User: The target is a DUF86 domain-containing protein from Actinomycetes: MNAHAGLEPGTVARLRDVHRLCLRAEALADRGREWFDSDPDLGVPHLAADSLVLKLGEAVRLPAEFLEERRADPTWRRAIGMRNRIAHEYDAVDYEIVWQVVSQHAGALRLTIEEVLGQEG

The starting design is an 86-residue minibinder: SEETLRRKAVEVLKITREVLEAGLPEGAFIVLEPEPGVKAYVSRDEGAVNIAVVVYEGSGVLYVELNEDNLEDALKAVEEAIESLQ

Structure prediction before any mutation:
């Protein structure tokens, strides 16, 4: 049974994309900070995280009315800030911000999305 | 040291406060970097104010994030963060 009766199909699809990317970001972060900071010459962990964070930034471009209804939620306010920083700093993303996204923000956002997608009943 | 990280974070947060007090324009995105390794990202989007502070010192890092609905609440959050870090 689809529990998303109050959401447009495009918004639901976008939320599912964000959820999938959050799961991947959490899996990346589960490798730990020491791994994330390894390989300073090639930066393979950083490049992998860049890909996820850029995709997340694009995926959280949700309709304004959806976000306005949820601005009181600190998790959604944080997602807006993340999108804006990623969009503006595309070429020179600070890796502490990237780490905070994959290690802290992604999990919180995933849980909030699960509530949104599962709360319609 | 942790104390040095906090002191530098307070310094860039005070500059952030000045930017907010001057009236951060809608749509603005500003990076404040008073010295290498000390940055604040400050933005205003549809009234919301988002602030991220990153401070490096030696092998240490300090991160502060403030995400508020409006300029007045952002000013209060910055003042509280300054107080908390001192």
């Amino acid at each position: 049974m689809n529990a998303h009766a109050g959401l447009e199909p495009g918004t639901v699809a976008r939320l599912r994309d964000v959820h999938r990317l959050c799961l991947r970001a959490e899996a990346l972060a589960d490798r730990g900070r020491e791994w994330f900071d390894s390989d300073p010459d090639l930066g393979v962990p950083h490049l992998a995280a860049d890909s996820l964070v850029l995709k997340l930034g694009e995926a959280v471009r949700l309709p304004a009315e959806f976000l306005e209804e949820r601005r009181a939620d600190p998790t959604w306010r944080r997602a807006i800030g993340m999108r804006n920083r990623i969009a503006h700093e595309y070429d020179a993303v600070d890796y502490e911000i990237v780490w905070q996204v994959v290690s802290q923000h992604a999990g919180a956002l995933r849980l909030t999305i699960e509530e949104v997608l599962g709360q319609e009943g | 040291s942790e104390e040095t990280l906090r002191r530098k974070a307070v310094e860039v947060l005070k500059i952030t406060r000045e930017v907010l007090e001057a009236g951060l324009p809608e749509g603005a995105f500003i990076v404040l970097e008073p010295e290498p390794g000390v940055k604040a990202y400050v933005s205003r989007d549809e009234g919301a104010v988002n602030i991220a502070v990153v401070v490096y010192e030696g092998s240490g890092v300090l991160y502060v994030e403030l995400n508020e609905d409006n300029l007045e609440d952002a000013l209060k959050a910055v003042e509280e963060a300054i107080e908390s870090l001192q």

Where do they meet?

Reply: The binder lays its strands across a mostly helical site. On the target, R77, R78, R83 and R85 supply positive charge, E89, D94 and E96 negative charge, and L67, I80 and I97 nonpolar surface. All structures and binding effects here are computed, and none has been measured.

User: What does the substitution D69P do?

Reply: Binder loop residue D69 forms a salt bridge with target R77 and a backbone hydrogen bond to target R71. With proline, the modelled interaction gets stronger, and this variant becomes the current lead. P69 rests against R77 without either polar link, so the contacts do not readily explain the gain.

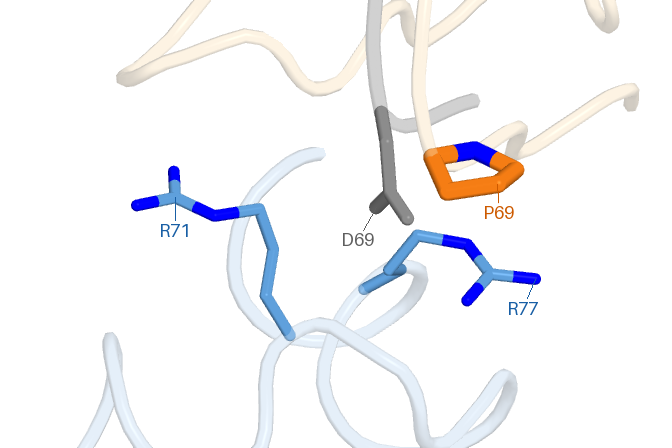
D69P is shown with the old side chain gray, the new one orange, and target R71 and R77 blue. The close-ups each come from a single predicted structure, whose polar contacts are dashed; the text counts only contacts that most of the models share.

User: What about E65D?

Reply: On the binder's fourth strand, E65 lies against target R78, pairs with R85 and hydrogen-bonds to H105. Predicted binding is essentially unchanged, so the current lead keeps glutamate. Aspartate pairs with R78 instead and retains the H105 bond, while binder Y63 also bonds to H105. Either acid seems to suit these arginines.

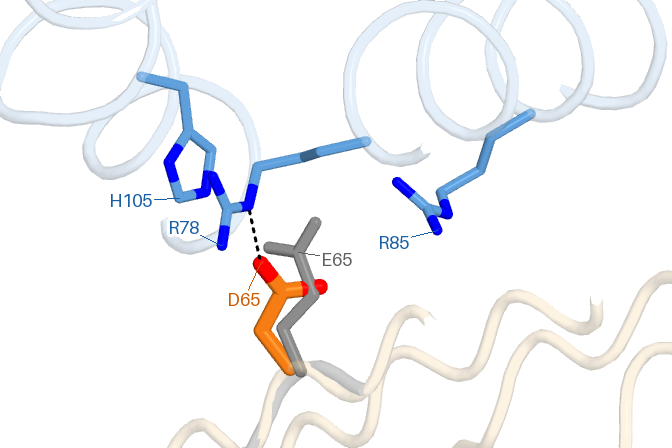
E65D is shown with target R78, R85 and H105.

User: How do F29D, A48K and Y63L fare together?

Reply: In the current lead, binder F29 contacts target N84, R85 and H88, binder A48 grazes target R71 and R77, and binder Y63 lies against target E96 and Q100. The variant comes out far behind in the prediction. It has no reliable placement on the target. Losing aromatic surface and adding lysine near arginines could both hurt, but their effects cannot be separated.

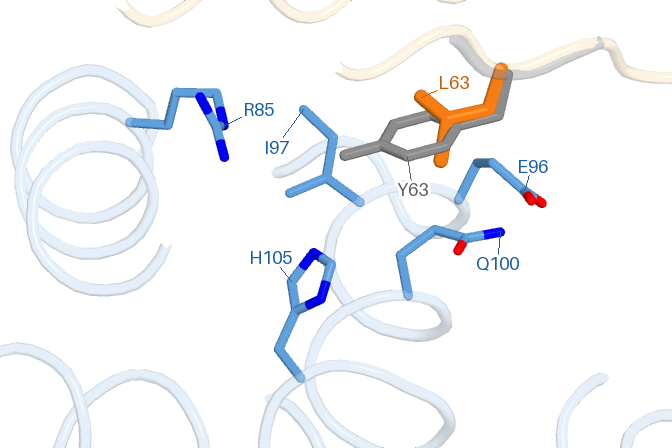
Y63L is overlaid on the earlier design's pose, with target R85, E96, I97, Q100 and H105.

User: And A52G, E68H and P69A?

Reply: Binder A52 sits against target R85, while binder E68 brushes target R77 and binder P69 rests on it. The predicted effect is strongly negative. The bound arrangement is too uncertain to describe. Glycine may loosen the third strand, though no single substitution can be blamed.

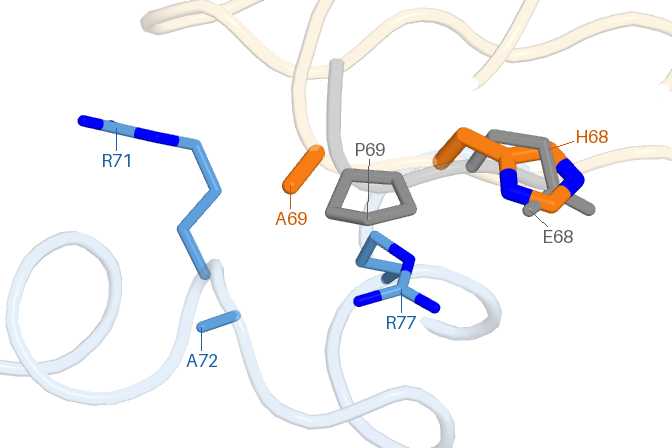
P69A and E68H are shown with target R71, A72 and R77.

User: What happens with F29Y?

Reply: F29, on the binder's first strand, touches target N84, R85 and H88. Tyrosine is predicted to improve binding and joins the current lead. It lies against target R85, H88 and E89 and hydrogen-bonds to E89. The likely benefit is a hydroxyl that reaches the acid while the ring preserves packing.

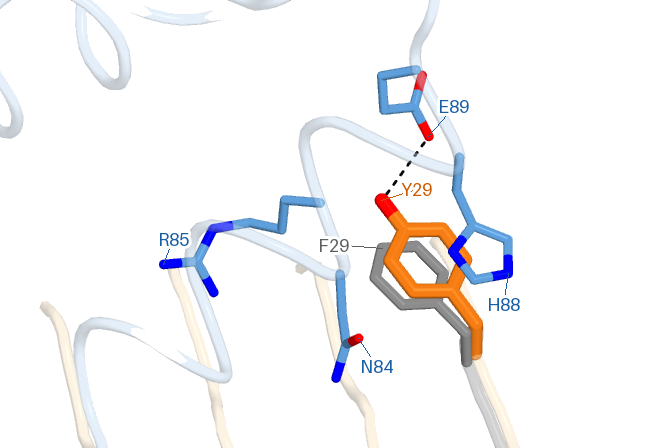
F29Y is shown with target N84, R85, H88 and E89.

User: What does E46L do?

Reply: Binder loop residue E46 sits near target E68, another negative charge. The modelled interaction gets much stronger, and leucine is carried forward. L46 nestles against target A64, L67 and I80, with a backbone hydrogen bond to R71, and binder A48 now contacts target R77. Leucine probably both relieves repulsion and covers a nonpolar patch.

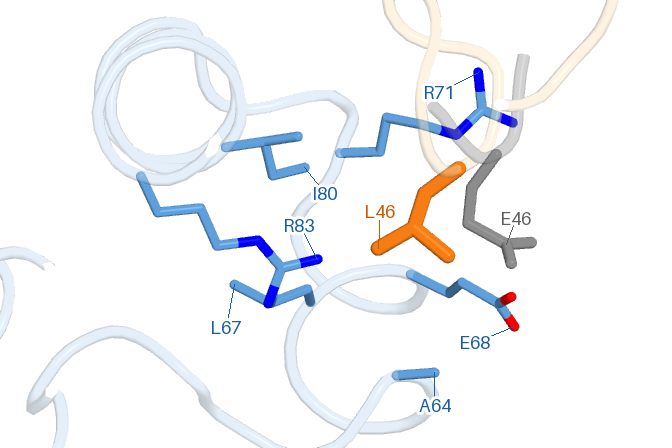
E46L is shown with target A64, L67, E68, R71, I80 and R83.

User: How about V54F?

Reply: V54, on the binder's third strand, contacts target D94, E96 and I97. Phenylalanine is predicted to impair binding severely, so valine stays. The ring touches E96 and I97 but not D94, and binder Y63 loses its contact with E96. It may be too bulky for this spot.

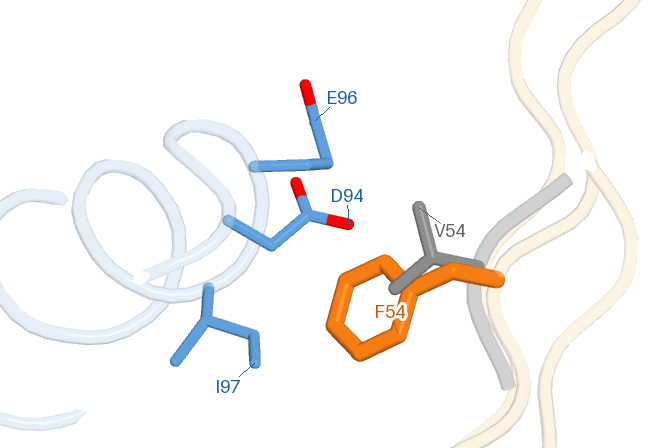
V54F is shown with target D94, E96 and I97.

User: What if A48V, N50S and E68P are combined?

Reply: Binder A48 rests on target R77, and binder E68 only skims it. Binder N50 hydrogen-bonds to that arginine's backbone and touches target G81. This variant comes out ahead in the prediction, and all three substitutions enter the current lead. V48 still contacts R77, while S50 and P68 hardly reach the target. Valine may favor the strand and proline may steady the loop, but the contacts leave the gain unexplained.

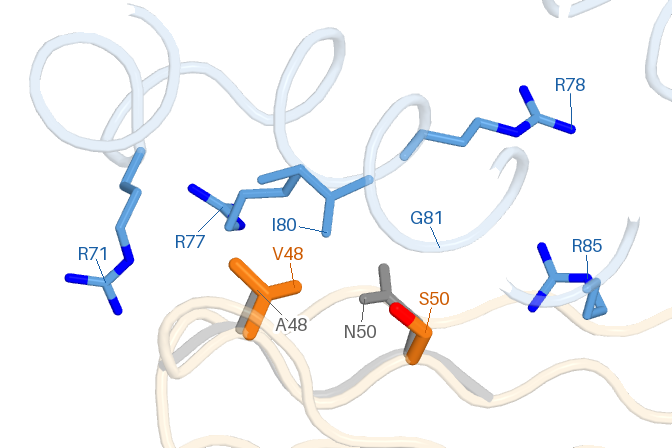
N50S and A48V are shown with target R71, R77, R78, I80, G81 and R85.

User: What does Y29L do?

Reply: Binder Y29 lies against target R85, H88 and E89, hydrogen-bonding to E89. The modelled interaction gets weaker with leucine. L29 touches target N84 and H88, and elsewhere binder E65 gains a bond to target H105 but loses a salt bridge to target R78. Binder L46 also leaves target I80. The missing ring and hydroxyl probably account for the decline.

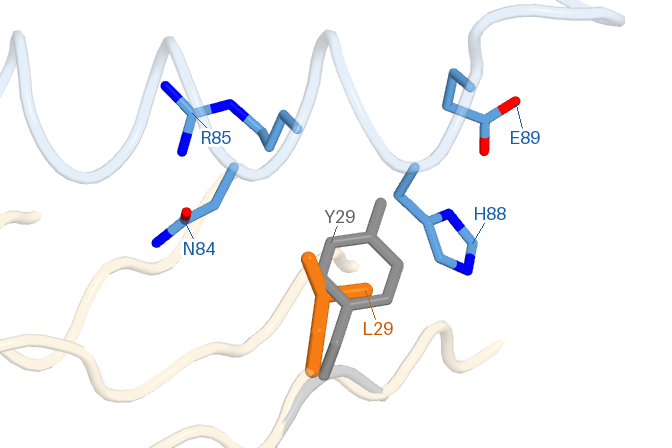
Y29L is shown with target N84, R85, H88 and E89.

User: And E65K?

Reply: In the current lead, binder E65 forms salt bridges with target R78 and R85. Reversing its charge has a large negative predicted effect. No dependable complex emerges, plausibly because lysine repels those arginines. Since aspartate is tolerated in an earlier variant, charge appears to matter more than length.

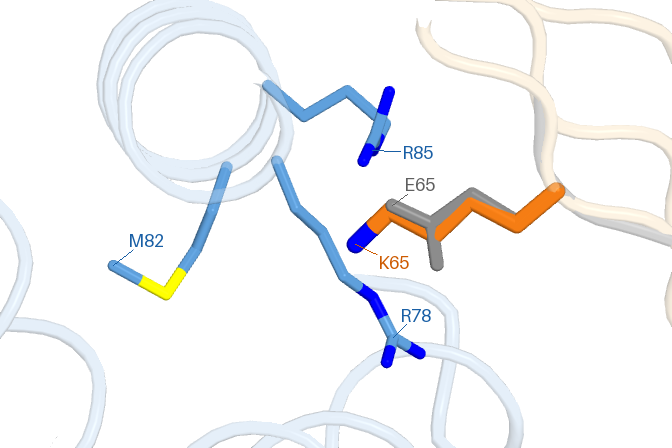
E65K is overlaid on the earlier design's pose, with target R78, M82 and R85.

User: How do Y29H, S50N and P69A do together?

Reply: Binder Y29 contacts target R85, H88 and E89, and binder S50 grazes target R77, G81 and R85. Binder P69 rests on R77, with a backbone bond to target R71. The combination comes out behind in the prediction. H29 keeps the E89 hydrogen bond but loses R85, N50 regains its original contacts, and A69 preserves proline's. The smaller ring may be responsible, though this variant does not isolate it.

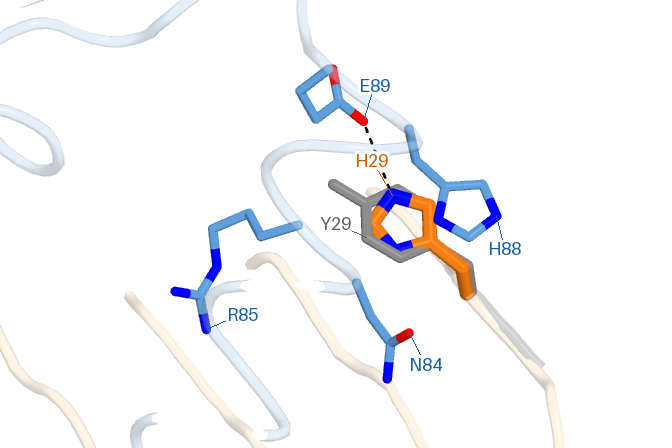
Y29H is shown with target N84, R85, H88 and E89.

User: What about V48W?

Reply: V48, on the binder's third strand, leans on target R77. Tryptophan is predicted to impair binding, so valine remains. W48 spreads over target L67, R71, W76, R77 and I80, but binder L46 loses target E68 and I80, and binder D45 no longer packs against target N84. The large ring seems to gain its contacts at its neighbors' expense.

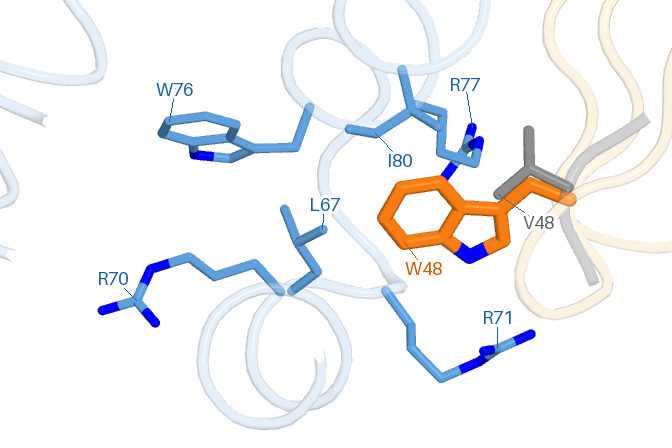
V48W is shown with target L67, R70, R71, W76, R77 and I80.

User: What happens with L46W, Y56K and N67D?

Reply: Binder L46 covers target L67, E68 and I80, binder Y56 hydrogen-bonds to target D94, and binder N67 lies along target R77 and R78. The modelled interaction gets much weaker. W46 contacts target A64 and I80, while K56 and D67 form salt bridges with target D94 and R85, respectively. Meanwhile, binder Y29 loses target R85 and E89. The new charge pairs apparently cannot offset a shifted interface, though the responsible substitution is unclear.

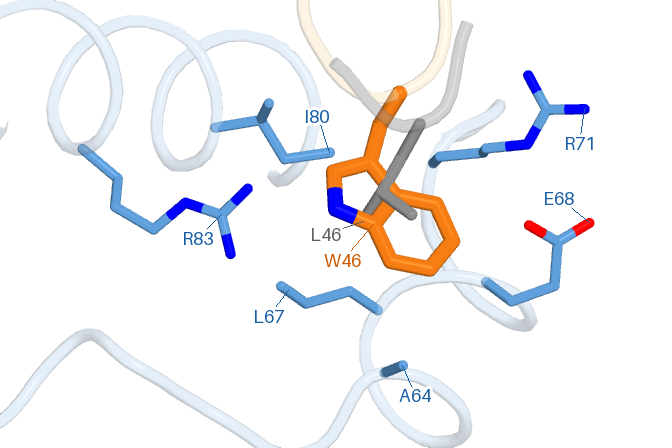
L46W is shown with target A64, L67, E68, R71, I80 and R83.

User: How does Y29S fare?

Reply: Binder Y29 spans target R85, H88 and E89. With serine, the predicted effect is negative. S29 scarcely reaches E89, binder Y41 loses that residue too, and binder L46 loses target I80. A hydroxyl seems of little use without the ring that holds it out toward the target.

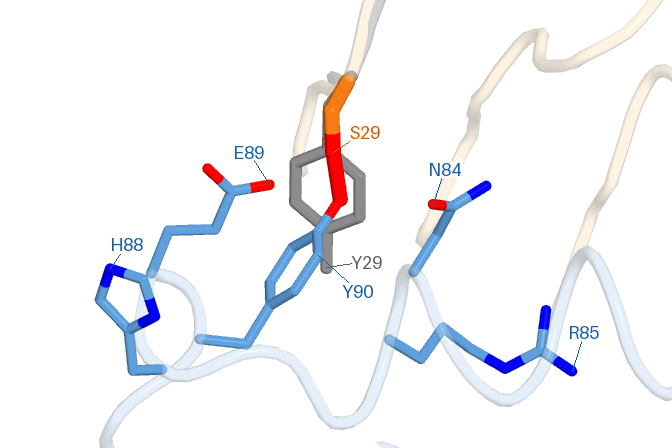
Y29S is shown with target N84, R85, H88, E89 and Y90.

User: What does P69L do?

Reply: Binder P69 touches target R77 and makes a backbone hydrogen bond to target R71. Leucine comes out about level in the prediction, so proline stays. L69 lies against both arginines without that bond, perhaps trading it evenly for extra packing.

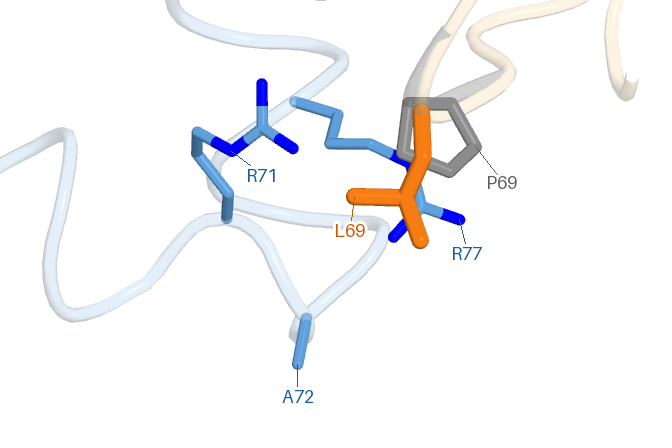
P69L is shown with target R71, A72 and R77.

User: And P69E?

Reply: This replaces the same binder proline beside target R71 and R77. Predicted binding hardly changes, and the current lead stands. E69 keeps proline's contacts and adds a salt bridge to R77. That pair may add little because water competes for exposed charges.

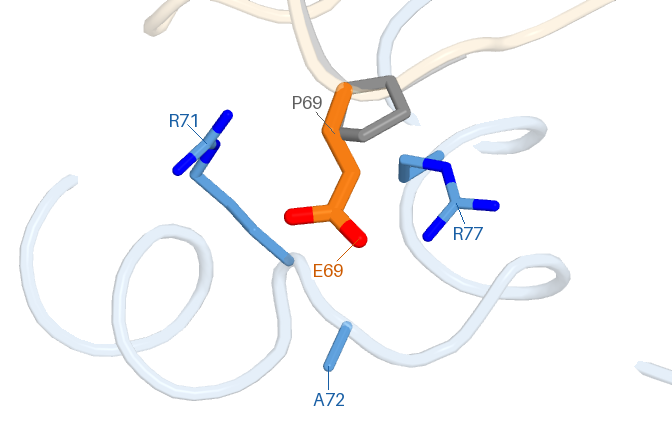
P69E is shown with target R71, A72 and R77.

User: What about Y29K?

Reply: Binder Y29 hydrogen-bonds to target E89 and rests against R85 and H88. The lysine variant comes out behind in the prediction. K29 touches only target N84, forming no salt bridge with E89, and binder L46 loses target I80. A flexible, charged chain probably cannot replace the ring's flat surface beside R85.

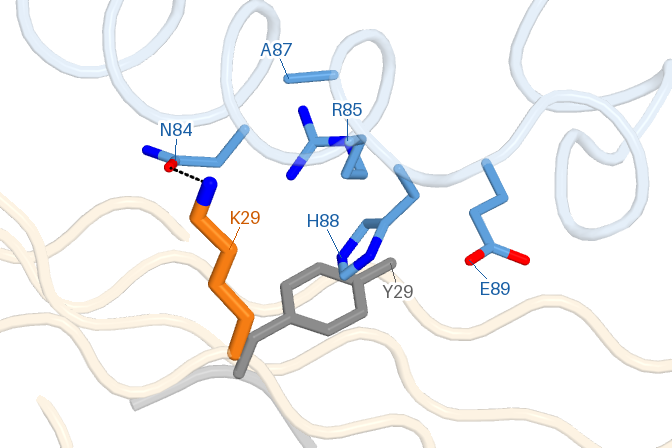
Y29K is shown with target N84, R85, A87, H88 and E89.

User: What does Y63S do?

Reply: Y63, on the binder's fourth strand, covers target E96 and Q100. Serine is predicted to impair binding greatly. S63 makes no consistent contact with the target, and despite some new contacts elsewhere, binder Y29 and Y41 both lose target E89. The large side chain may help seat the whole sheet.

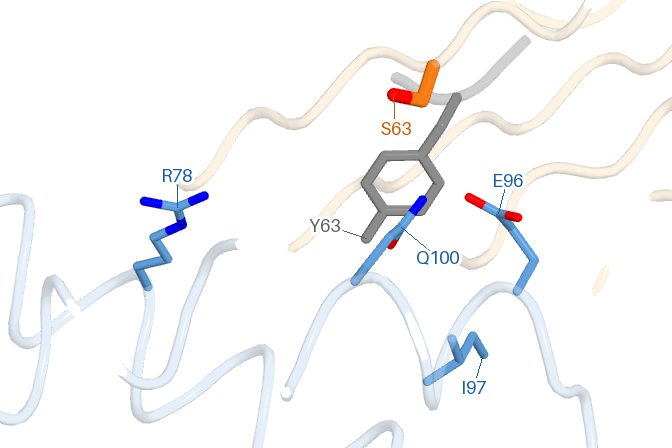
Y63S is shown with target R78, E96, I97 and Q100.

User: Which design is best overall?

Reply: The current lead, carrying F29Y, E46L, A48V, N50S, E68P and D69P, comes out far ahead of the start in the prediction, with a confidently modelled interface.

Its sequence is: SEETLRRKAVEVLKITREVLEAGLPEGAYIVLEPEPGVKAYVSRDLGVVSIAVVVYEGSGVLYVELNPPNLEDALKAVEEAIESLQ

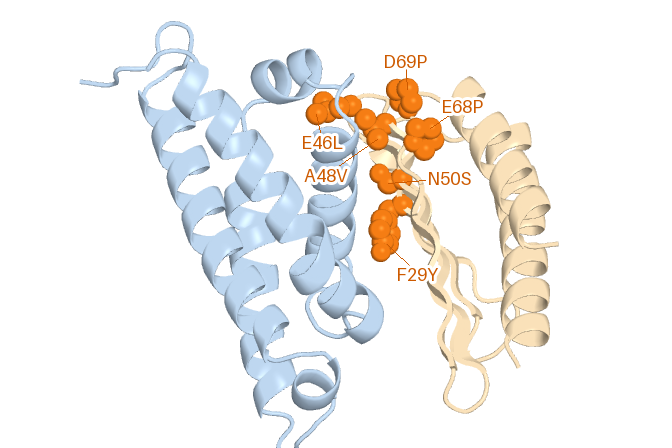
The whole final complex is shown with the target pale blue, the binder pale orange, and side chains that differ from the start as orange spheres.

User: What does this target want from a binder?

Reply: The predictions favor leucine at binder position 46, covering target L67 and I80 without placing an acid beside target E68. They favor tyrosine at 29 for target R85, H88 and E89, tyrosine at 63 over target E96 and Q100, and an acid at 65 facing target R78 and R85. Compact side chains such as valine suit binder positions 48 and 54.

Binder Y41, D45, A52, Y56, V61 and N67 also line the modelled interface, but none is varied alone, so their requirements are less certain. Binder position 69 is permissive, taking proline, leucine or glutamate about equally.

The predictions argue against lysine at binder position 65, against giving up the tyrosine at 29 or shrinking the one at 63, and against bulky rings at 48 or 54, which appear to disturb their neighbors' packing.